The target is the pyridoxal phosphate homeostasis protein from bacteria, possibly a single domain of it.

Target sequence: MPSDYVDNYRKVLERIAIACQKSGRRPDEITIIGVTKGHSTEVLSKARALGLTDLGENRVQEANNKYKLKNDFFADNPLRLHMIGHLQSNKVKQAVQLFDTIDSIDSIETARLVNSRSRELGKTIRCLIQVNTSGEVQKSGVSPESTVDFVGQLLGLENINFCGLMTIGRLDGTESHIRACFSRLRELSTEVSKQLKIQTFDVLSMGMSDDFDIAIEEGATEVRLGTAIWGPREQ
Starting nanobody, numbered sequentially along the chain: QVQLQESGGGLVQPGGSLRLSCAASGFAFSRQAMRWYRQAPGEEREFVAFIRENGFDTNYADSVKGRFTISRDNGKNTLYLQMNSLKPEDTAVYFCVARILVLGESWGQGTQVTVSS

Predicted structure:
């Protein structure tokens, strides 16, 4: 139904308000990233109607096909396009051209390439470090134990603004396991900021359609919502 | 309650400069994108400039690009608009605007800028 996304979004805002109330936070501290992977270009009209300023994609090519004309529509409400999926080295040039922020950095090599491609374009790009808080070795992200050192190696990169951490956490865990993943990311962010003396390193991108209320209670500043807003993917 | 208070308007000759300020309270200013709009007499309101919470990501209306600079100080909860090379067509009431997806859209009372020879 054409209006289902409006009702879904209203319910999302209600859940955010409840989670904020329970944790002594204000709803205006939360940024909603509308995840558009697997949806046609019609999702952009829906995002504009909702007033979303942040959208996210997992794959560079899909995002390139969908967003090539984004600047024509949004003078007073420019989109910030997030790369939230794993970024392959051979896609970095395209990614820096298209995305405003890369939320999935977990490799020194990729970070350095992002920096050099950003310099070529005369831009500074926002990046988050992805941390694997799940305890599952096969998952993407820097280990929690390596995170301070990893960020420390990147501080000299002049064309990247590293401003926080991202995690997926556990997708199928108990509530306590899910919560532990998010609290771990918050603790790591504090540890990174303190040890490396970074003044602004407070972005916590965590929480998705099934667990963003838990993530907010644990300190999320950005939540990544797809099905909670748009319903099932179209593909 | 969201409050936005603009200041710094006035009368200036063409080619001159002004700096507008907007004091913000009642919301998490450091987490929100901010905007300047303007409205000339008898005209619809017009977008002027946009800035994200990070202070780096900006956008401008074509009519002011290269002449106006939006900036912010998150420590002081203050938004700024530096206006250079002012023209008579820049004459308008200038508004500070917060568009907060959960709380809605809030406007300041406006500050008058008059550019006349």
């Amino acid at each position: 139904m054409p209006s289902d996304y409006v009702d879904n979004y209203r319910k999302v805002l209600e859940r955010i308000a409840i989670a904020c109330q329970k944790s002594g936070r204000r709803p205006d501290e939360i940024t909603i990233i509308g995840v558009t992977k697997g949806h046609s270009t019609e999702v952009l009209s829906k995002a504009r109607a909702l007033g979303l300023t942040d959208l996210g994609e997992n794959r560079v090519q899909e995002a390139n096909n969908k967003y090539k004309l984004k600047n024509d529509f949004f003078a007073d409400n420019p989109l910030r396009l997030h790369m939230i999926g794993h970024l392959q080295s051979n896609k970095v040039k395209q990614a820096v051209q298209l995305f405003d922020t890369i939320d999935s950095i977990d490799s020194i090599e990729t970070a350095r390439l992002v920096n050099s491609r950003s310099r070529e374009l005369g831009k500074t790009i926002r990046c988050l470090i992805q941390v694997n808080t799940s305890g599952e070795v096969q998952k993407s992200g820097v280990s929690p134990e390596s995170t301070v050192d990893f960020v420390g190696q990147l501080l000299g990169l002049e064309n990247i603004n590293f401003c926080g951490l991202m995690t997926i956490g556990r997708l199928d865990g108990t509530e306590s396991h899910i919560r532990a993943c998010f609290s771990r990311l918050r603790e790591l962010s504090t540890e990174v900021s303190k040890q490396l003396k970074i003044q602004t390193f407070d972005v916590l991108s965590m929480g998705m359609s099934d667990d963003f209320d838990i993530a907010i209670e644990e300190g999320a500043t950005e939540v990544r919502l797809g099905t909670a807003i748009w319903g099932p993917r179209e593909q | 309650q969201v409050q936005l208070q603009e200041s710094g308007g006035g009368l200036v000759q063409p080619g001159g400069s002004l700096r507008l300020s907007c004091a913000a309270s009642g919301f998490a200013f450091s987490r929100q994108a901010m905007r300047w709009y303007r409205q000339a007499p008898g005209e619809e309101r017009e977008f002027v400039a946009f800035i994200r919470e990070n202070g780096f990501d900006t956008n401008y209306a074509d009519s002011v690009k290269g002449r106006f600079t939006i900036s912010r100080d998150n420590g002081k909860n203050t938004l700024y608009l530096q206006m250079n090379s002012l023209k008579p067509e820049d004459t308008a009431v200038y508004f500070c605007v917060a568009r907060i997806l959960v709380l809605g859209e809030s406007w300041g009372q406006g500050t008058q800028v008059t550019v006349s020879s």

Every structure and outcome below was computed by a model, not measured, so real binding could turn out differently.

The first trial was Asn54 to Lys, in CDR2. The old Asn54 made only slight contact with the target's Arg80. The swap scored above the starting design and became the working design. In the model, Lys54 lay against the target's Cys163 and formed a salt bridge with its Asp202. The likely reason is charge: a positive side chain now had an acidic partner, which neutral Asn could not offer.

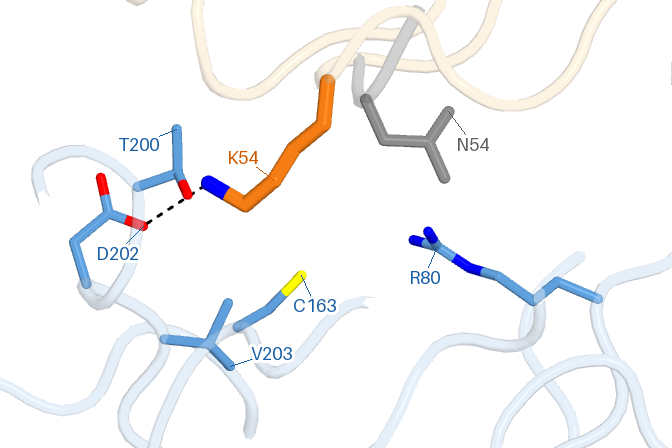
Asn54 to Lys, with the old side chain in gray, the new one in orange and target residues including Arg80, Cys163 and Asp202 in blue. Each close-up shows one of several predicted models, with close polar atoms joined by dashes; the discussion ignores those that don't recur across predictions.

Next came Ala28 to Tyr, in CDR1. Ala28 hydrogen-bonded through its backbone to the target's Asp28 and rested against Asp28 and Glu29, both on a helix. This trial scored far below the working design, so Ala28 stayed. Tyr28 kept the backbone hydrogen bond and the contact with Glu29 but no longer packed against Asp28, while the binder's Arg31 lost its contact with the target's Thr221. Perhaps the much larger side chain was hard to fit so close to the helix, though two new contacts appeared elsewhere.

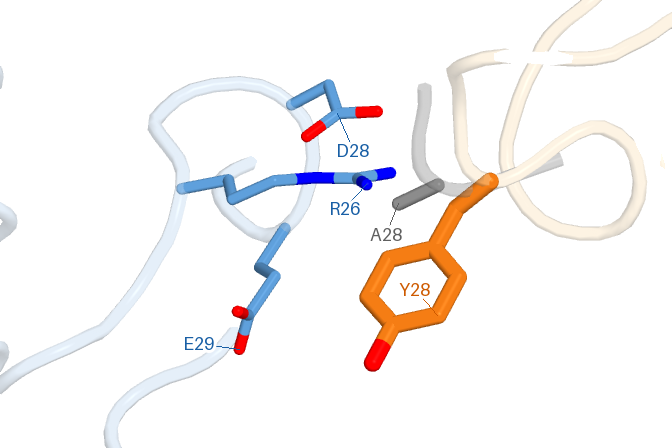
Ala28 to Tyr, shown with the target's Arg26, Asp28 and Glu29.

The third trial moved to CDR3 with Arg99 to Leu. Arg99 formed a salt bridge with the target's Asp76. The swap scored far below the working design and was dropped. Leu99 only grazed the target's Asn77. Leu carries no charge, so it could not pair with Asp76, and that loss probably mattered more than the contacts that Lys54 and Phe56 gained in CDR2.

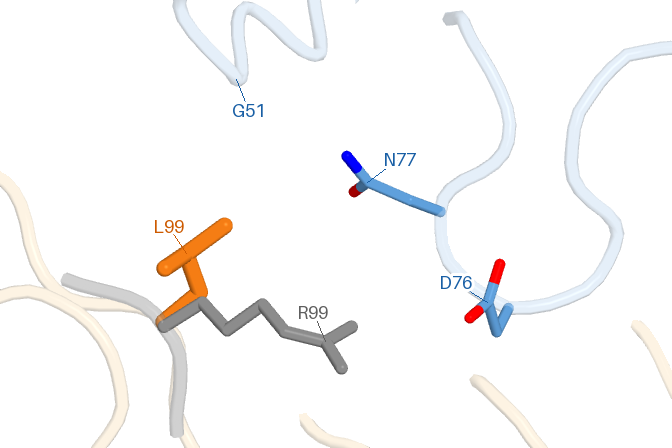
Arg99 to Leu, shown with the target's Gly51, Asp76 and Asn77.

Position 28 came up again with Ala28 to Asn, a smaller change than Tyr. The residue being replaced was the same Ala, bonded through its backbone to the target's Asp28 and resting on Asp28 and Glu29. This too landed far below the working design, and Ala28 was kept. Asn28 held the backbone hydrogen bond but lost the packing on both residues, and the binder's Tyr37 lost its packing on the target's Asp76. Asn is also bulkier than Ala, so limited room remains a plausible reading of both trials.

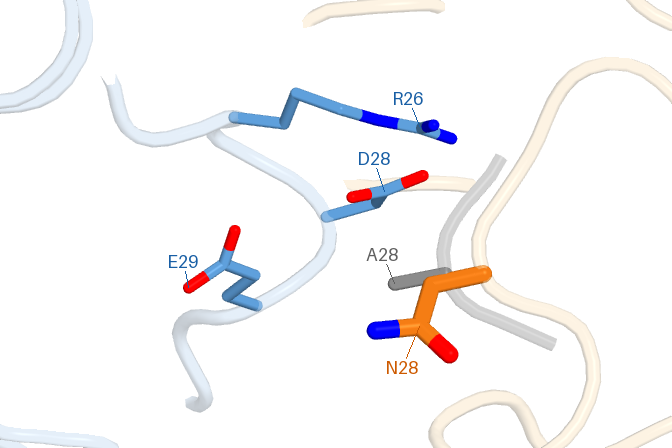
Ala28 to Asn, shown with the target's Arg26, Asp28 and Glu29.

Trial five was Glu53 to Tyr, in CDR2. Glu53 formed a salt bridge with the target's Arg80, although it also sat near the like-charged Glu222. The score fell far below the working design, and Glu53 stayed. The model did not settle on a reliable placement for this variant, so its new contacts can't be read. What is certain is that Tyr has no negative charge to offer Arg80, which may be why the swap fared so badly.

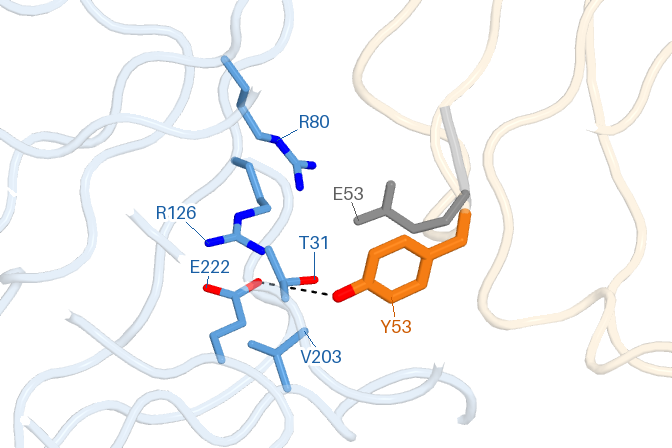
Glu53 to Tyr, shown with target residues including Arg80, Arg126 and Glu222.

Trial six was Arg35 to His, at the end of CDR1. The side chain of Arg35 hydrogen-bonded to the target's Asn77 and to the backbone of its Asp76. The swap scored below the working design, a plain drop rather than a large one, and was not carried forward. His35 kept the bond to Asn77 but lost the one to Asp76. Nearby, the binder's Arg99 lost its salt bridge with Asp76, and Tyr37 and Phe47 lost some packing. The shorter His probably could not cover everything that Arg had reached.

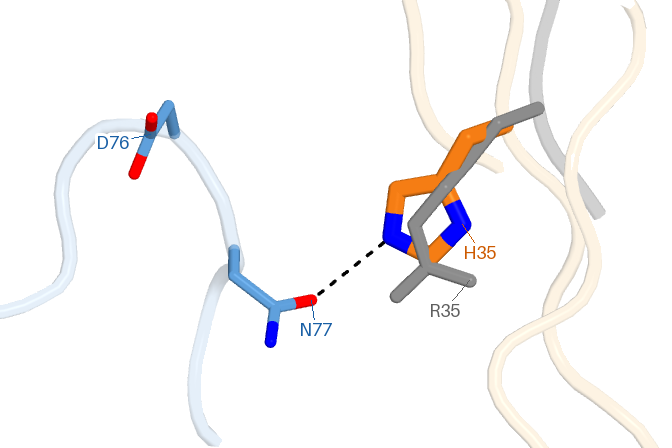
Arg35 to His, shown with the target's Asp76 and Asn77.

Then Leu101 to Asp, in CDR3. Leu101 lay in light contact with the target's Tyr9, Leu13 and Ile32. This trial scored far below the working design, so Leu101 remained. Asp101 did gain a hydrogen bond to the backbone of Ile32, yet that evidently did not compensate. The likely trouble is polarity: a charged side chain had been placed among largely nonpolar neighbors.

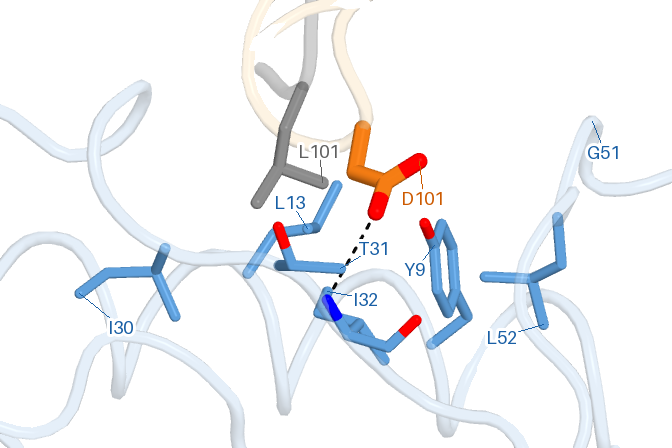
Leu101 to Asp, shown with target residues including Tyr9, Leu13 and Ile32.

The eighth trial was Arg52 to Thr, in CDR2. Arg52 hydrogen-bonded to the backbones of the target's Pro78 and Leu79 and lay along its Arg80, despite the like charge there. The result was far below the working design, and Arg52 was retained. Again the model gave no placement firm enough to read new contacts from. Thr is much shorter than Arg, so it probably could not have kept all those interactions.

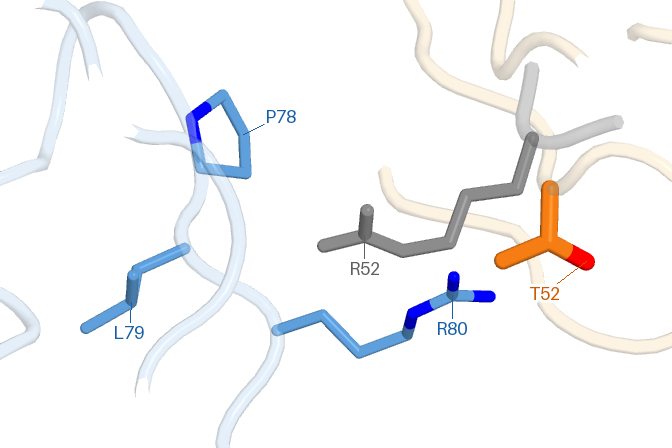
Arg52 to Thr, shown with the target's Pro78, Leu79 and Arg80.

Position 35 returned with Arg35 to Thr. As before, the residue at stake was the Arg that bonded to the target's Asn77 and to the backbone of Asp76. This version scored far below the working design, a bigger fall than His had given, and was set aside. Thr35 held no lasting contact with the target, and the whole binder shifted in its pose, costing Arg31, Tyr37 and Phe47 some of their packing. Side-chain size fits both results: His kept part of the reach of Arg, while Thr kept none.

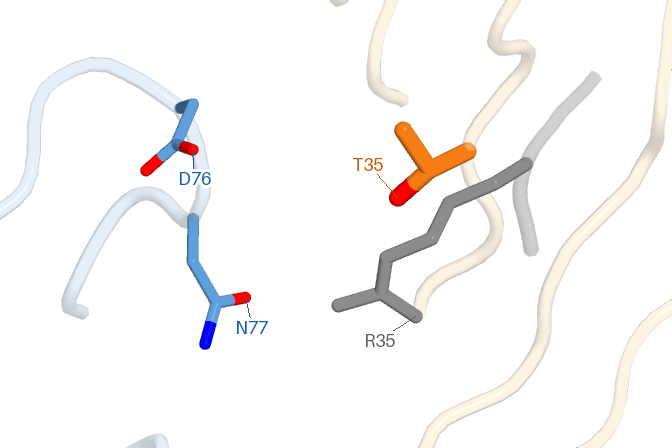
Arg35 to Thr, shown with the target's Asp76 and Asn77.

Trial ten was Phe50 to Leu, in CDR2. Phe50 packed against the target's Pro78, in a loop. The score came out level with the working design, so Phe50 was left in place. Leu50 rested on the same proline. Both side chains are nonpolar, which seems to be enough for this contact; the aromatic ring gave no visible advantage.

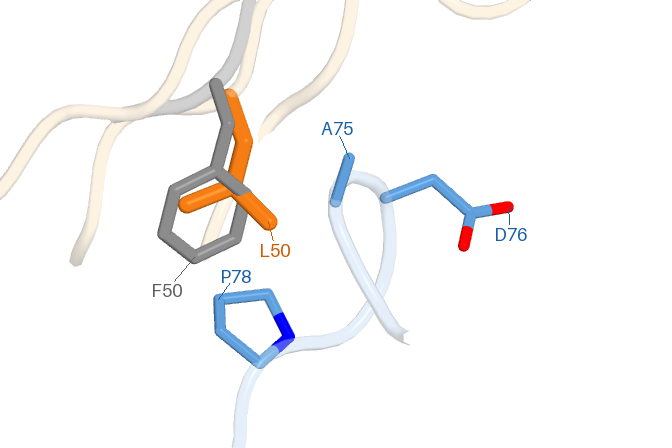
Phe50 to Leu, shown with the target's Ala75, Asp76 and Pro78.

Phe56 to Arg followed, also in CDR2. Phe56 packed against the target's Asn161. The swap scored far below the working design and went no further. Arg56 had no lasting contact with the target, and in CDR1 Ala28 lost its packing on Asp28 and Glu29, as did Arg31 on Thr221. A charged side chain probably made a poor replacement for a nonpolar aromatic one here.

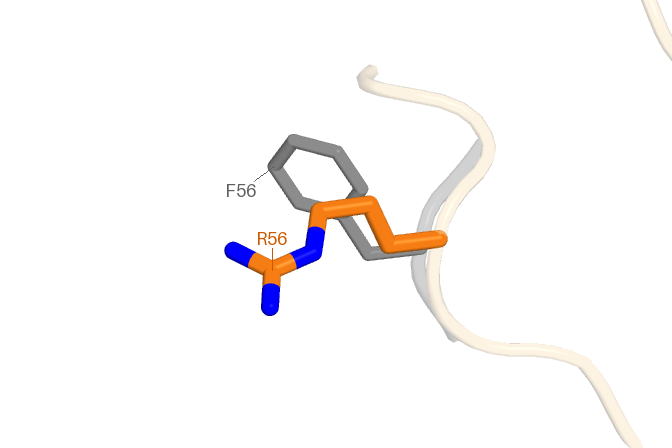
Phe56 to Arg, with the old binder laid onto the new pose and no target residue close enough to be drawn.

The twelfth trial was Arg99 to Asn, replacing the same salt bridge to the target's Asp76 that Leu had removed earlier. It, too, scored far below the working design, and Arg99 stayed. Asn99 only brushed the target's Gly51. Around it, Arg35 and Tyr37 each lost a hydrogen bond involving Asp76, while Arg52 gained a salt bridge with the target's Asp54. Asn is polar but uncharged, so the two trials together suggest that the positive charge is what counts at this position.

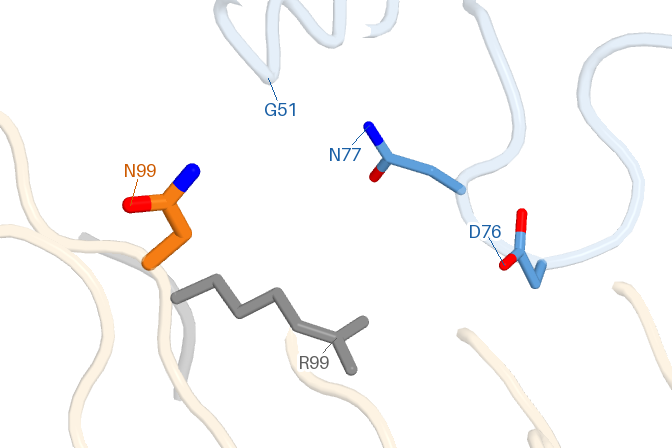
Arg99 to Asn, shown with the target's Gly51, Asp76 and Asn77.

Arg52 to Gly then removed the side chain that had bonded to the backbones of the target's Pro78 and Leu79 and lain along Arg80. The outcome was far below the working design, and Arg52 was kept. Gly52 made only marginal contact with Arg80, and the binder's Arg35, Tyr37 and Phe47 rearranged around the same loop, both gaining and losing contacts. With no side chain at all, Gly could not replace what Arg had done, which agrees with the Thr result.

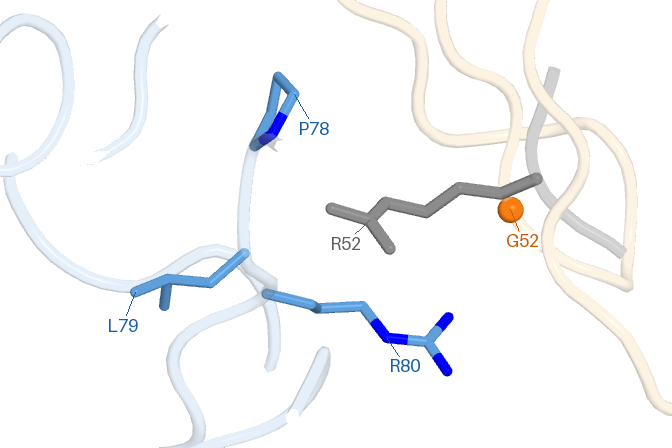
Arg52 to Gly, shown with the target's Pro78, Leu79 and Arg80.

Trial fourteen was Phe56 to Trp. The Phe being replaced packed against the target's Asn161. This one scored above the working design and took its place. Trp56 covered Asn161 and also reached Cys163 and Thr200, while Lys54 exchanged its packing on Cys163 for a hydrogen bond to the backbone of Thr200. The larger aromatic surface is the likely benefit, in keeping with the poor showing of Arg at this position.

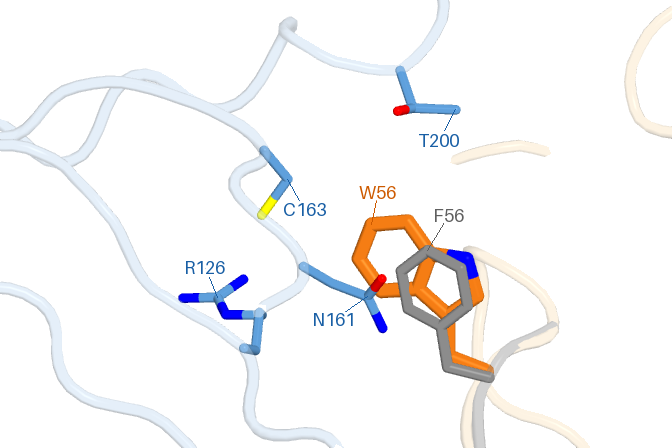
Phe56 to Trp, shown with the target's Arg126, Asn161, Cys163 and Thr200.

In CDR3, the next swap was Ile100 to Leu. Ile100 packed against the target's Asp28. The trial scored above the working design, and Leu100 was carried forward. Leu100 packed on the same Asp28, so its own contacts do not explain the gain. Elsewhere, the binder's Arg52 picked up a salt bridge with the target's Asp54, which may have helped, but the link to position 100 is unclear.

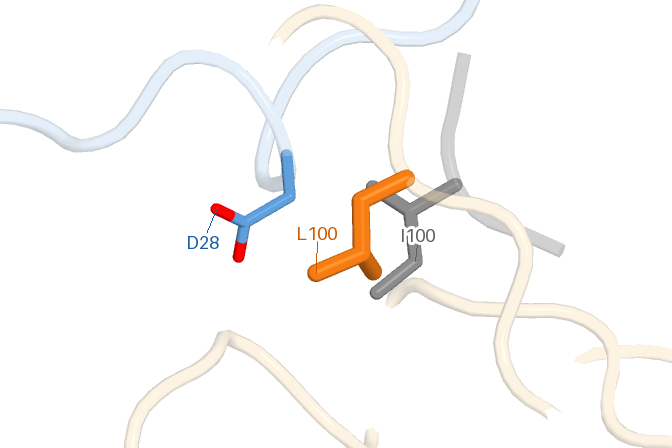
Ile100 to Leu, shown with the target's Asp28.

Phe27 to Leu, in CDR1, was the sixteenth trial. Phe27 made only passing contact with the target's Arg26 and Asp28. The score was about equal to that of the working design, which stayed unchanged. Leu27 touched the same two residues just as lightly, and Lys54 lost its hydrogen bond to Thr200. One nonpolar side chain standing in for another at the edge of the contact probably changed little.

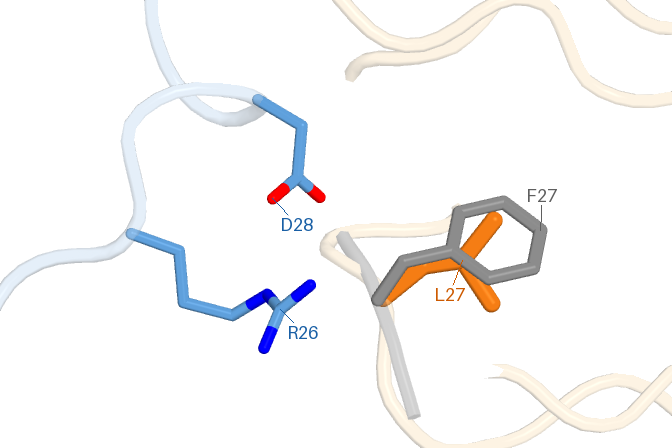
Phe27 to Leu, shown with the target's Arg26 and Asp28.

The last trial was Phe50 to Ile, again replacing the ring that packed on the target's Pro78. It drew level with the working design, and Phe50 was kept. Ile50 still packed on Pro78, though Arg52 lost its hydrogen bond to that residue's backbone. As with Leu, a nonpolar side chain appeared to suffice.

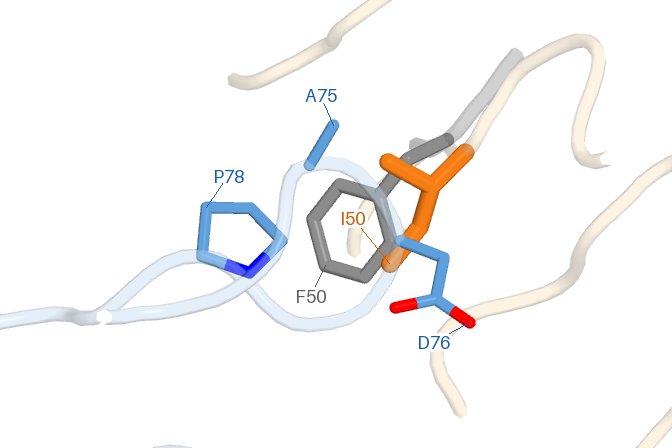
Phe50 to Ile, shown with the target's Ala75, Asp76 and Pro78.

The best design overall was therefore the one with Lys54, Trp56 and Leu100, which scored far above the starting nanobody.

Final sequence: QVQLQESGGGLVQPGGSLRLSCAASGFAFSRQAMRWYRQAPGEEREFVAFIREKGWDTNYADSVKGRFTISRDNGKNTLYLQMNSLKPEDTAVYFCVARLLVLGESWGQGTQVTVSS

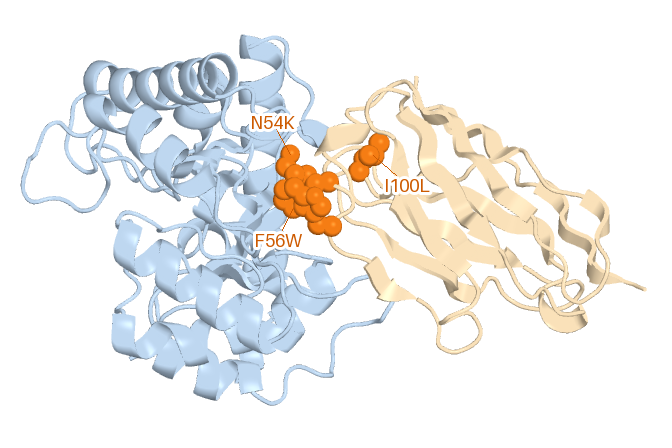
The whole final complex, with the target in pale blue, the binder in pale orange and the side chains that differ from the start as orange spheres.

So what does this target want from a binder? The predictions favor matching its charges first. Arg99 should stay positive to face the target's Asp76, since both neutral replacements fell far behind. Glu53 suits Arg80, though only Tyr was tried in its place, and Lys54 suits Asp202. Arg35 and Arg52 seem to need their long, hydrogen-bonding side chains around the loop at Asp76 to Leu79; shorter ones lost ground at both positions.

Nonpolar surface comes next. Position 56 favors a large aromatic, Trp over Phe, and disfavors Arg. Position 50 accepts Phe, Leu or Ile against Pro78, and position 27 takes Phe or Leu. At 101, keep Leu and avoid Asp. Leu beat Ile at 100, for reasons the contacts leave open. Position 28, against the helix at Asp28 and Glu29, is best left as small Ala, since both Tyr and Asn did far worse.

Gln32, Tyr37, Phe47 and Asn59 also touch the target in the final model, but no trial changed them, so their importance remains untested.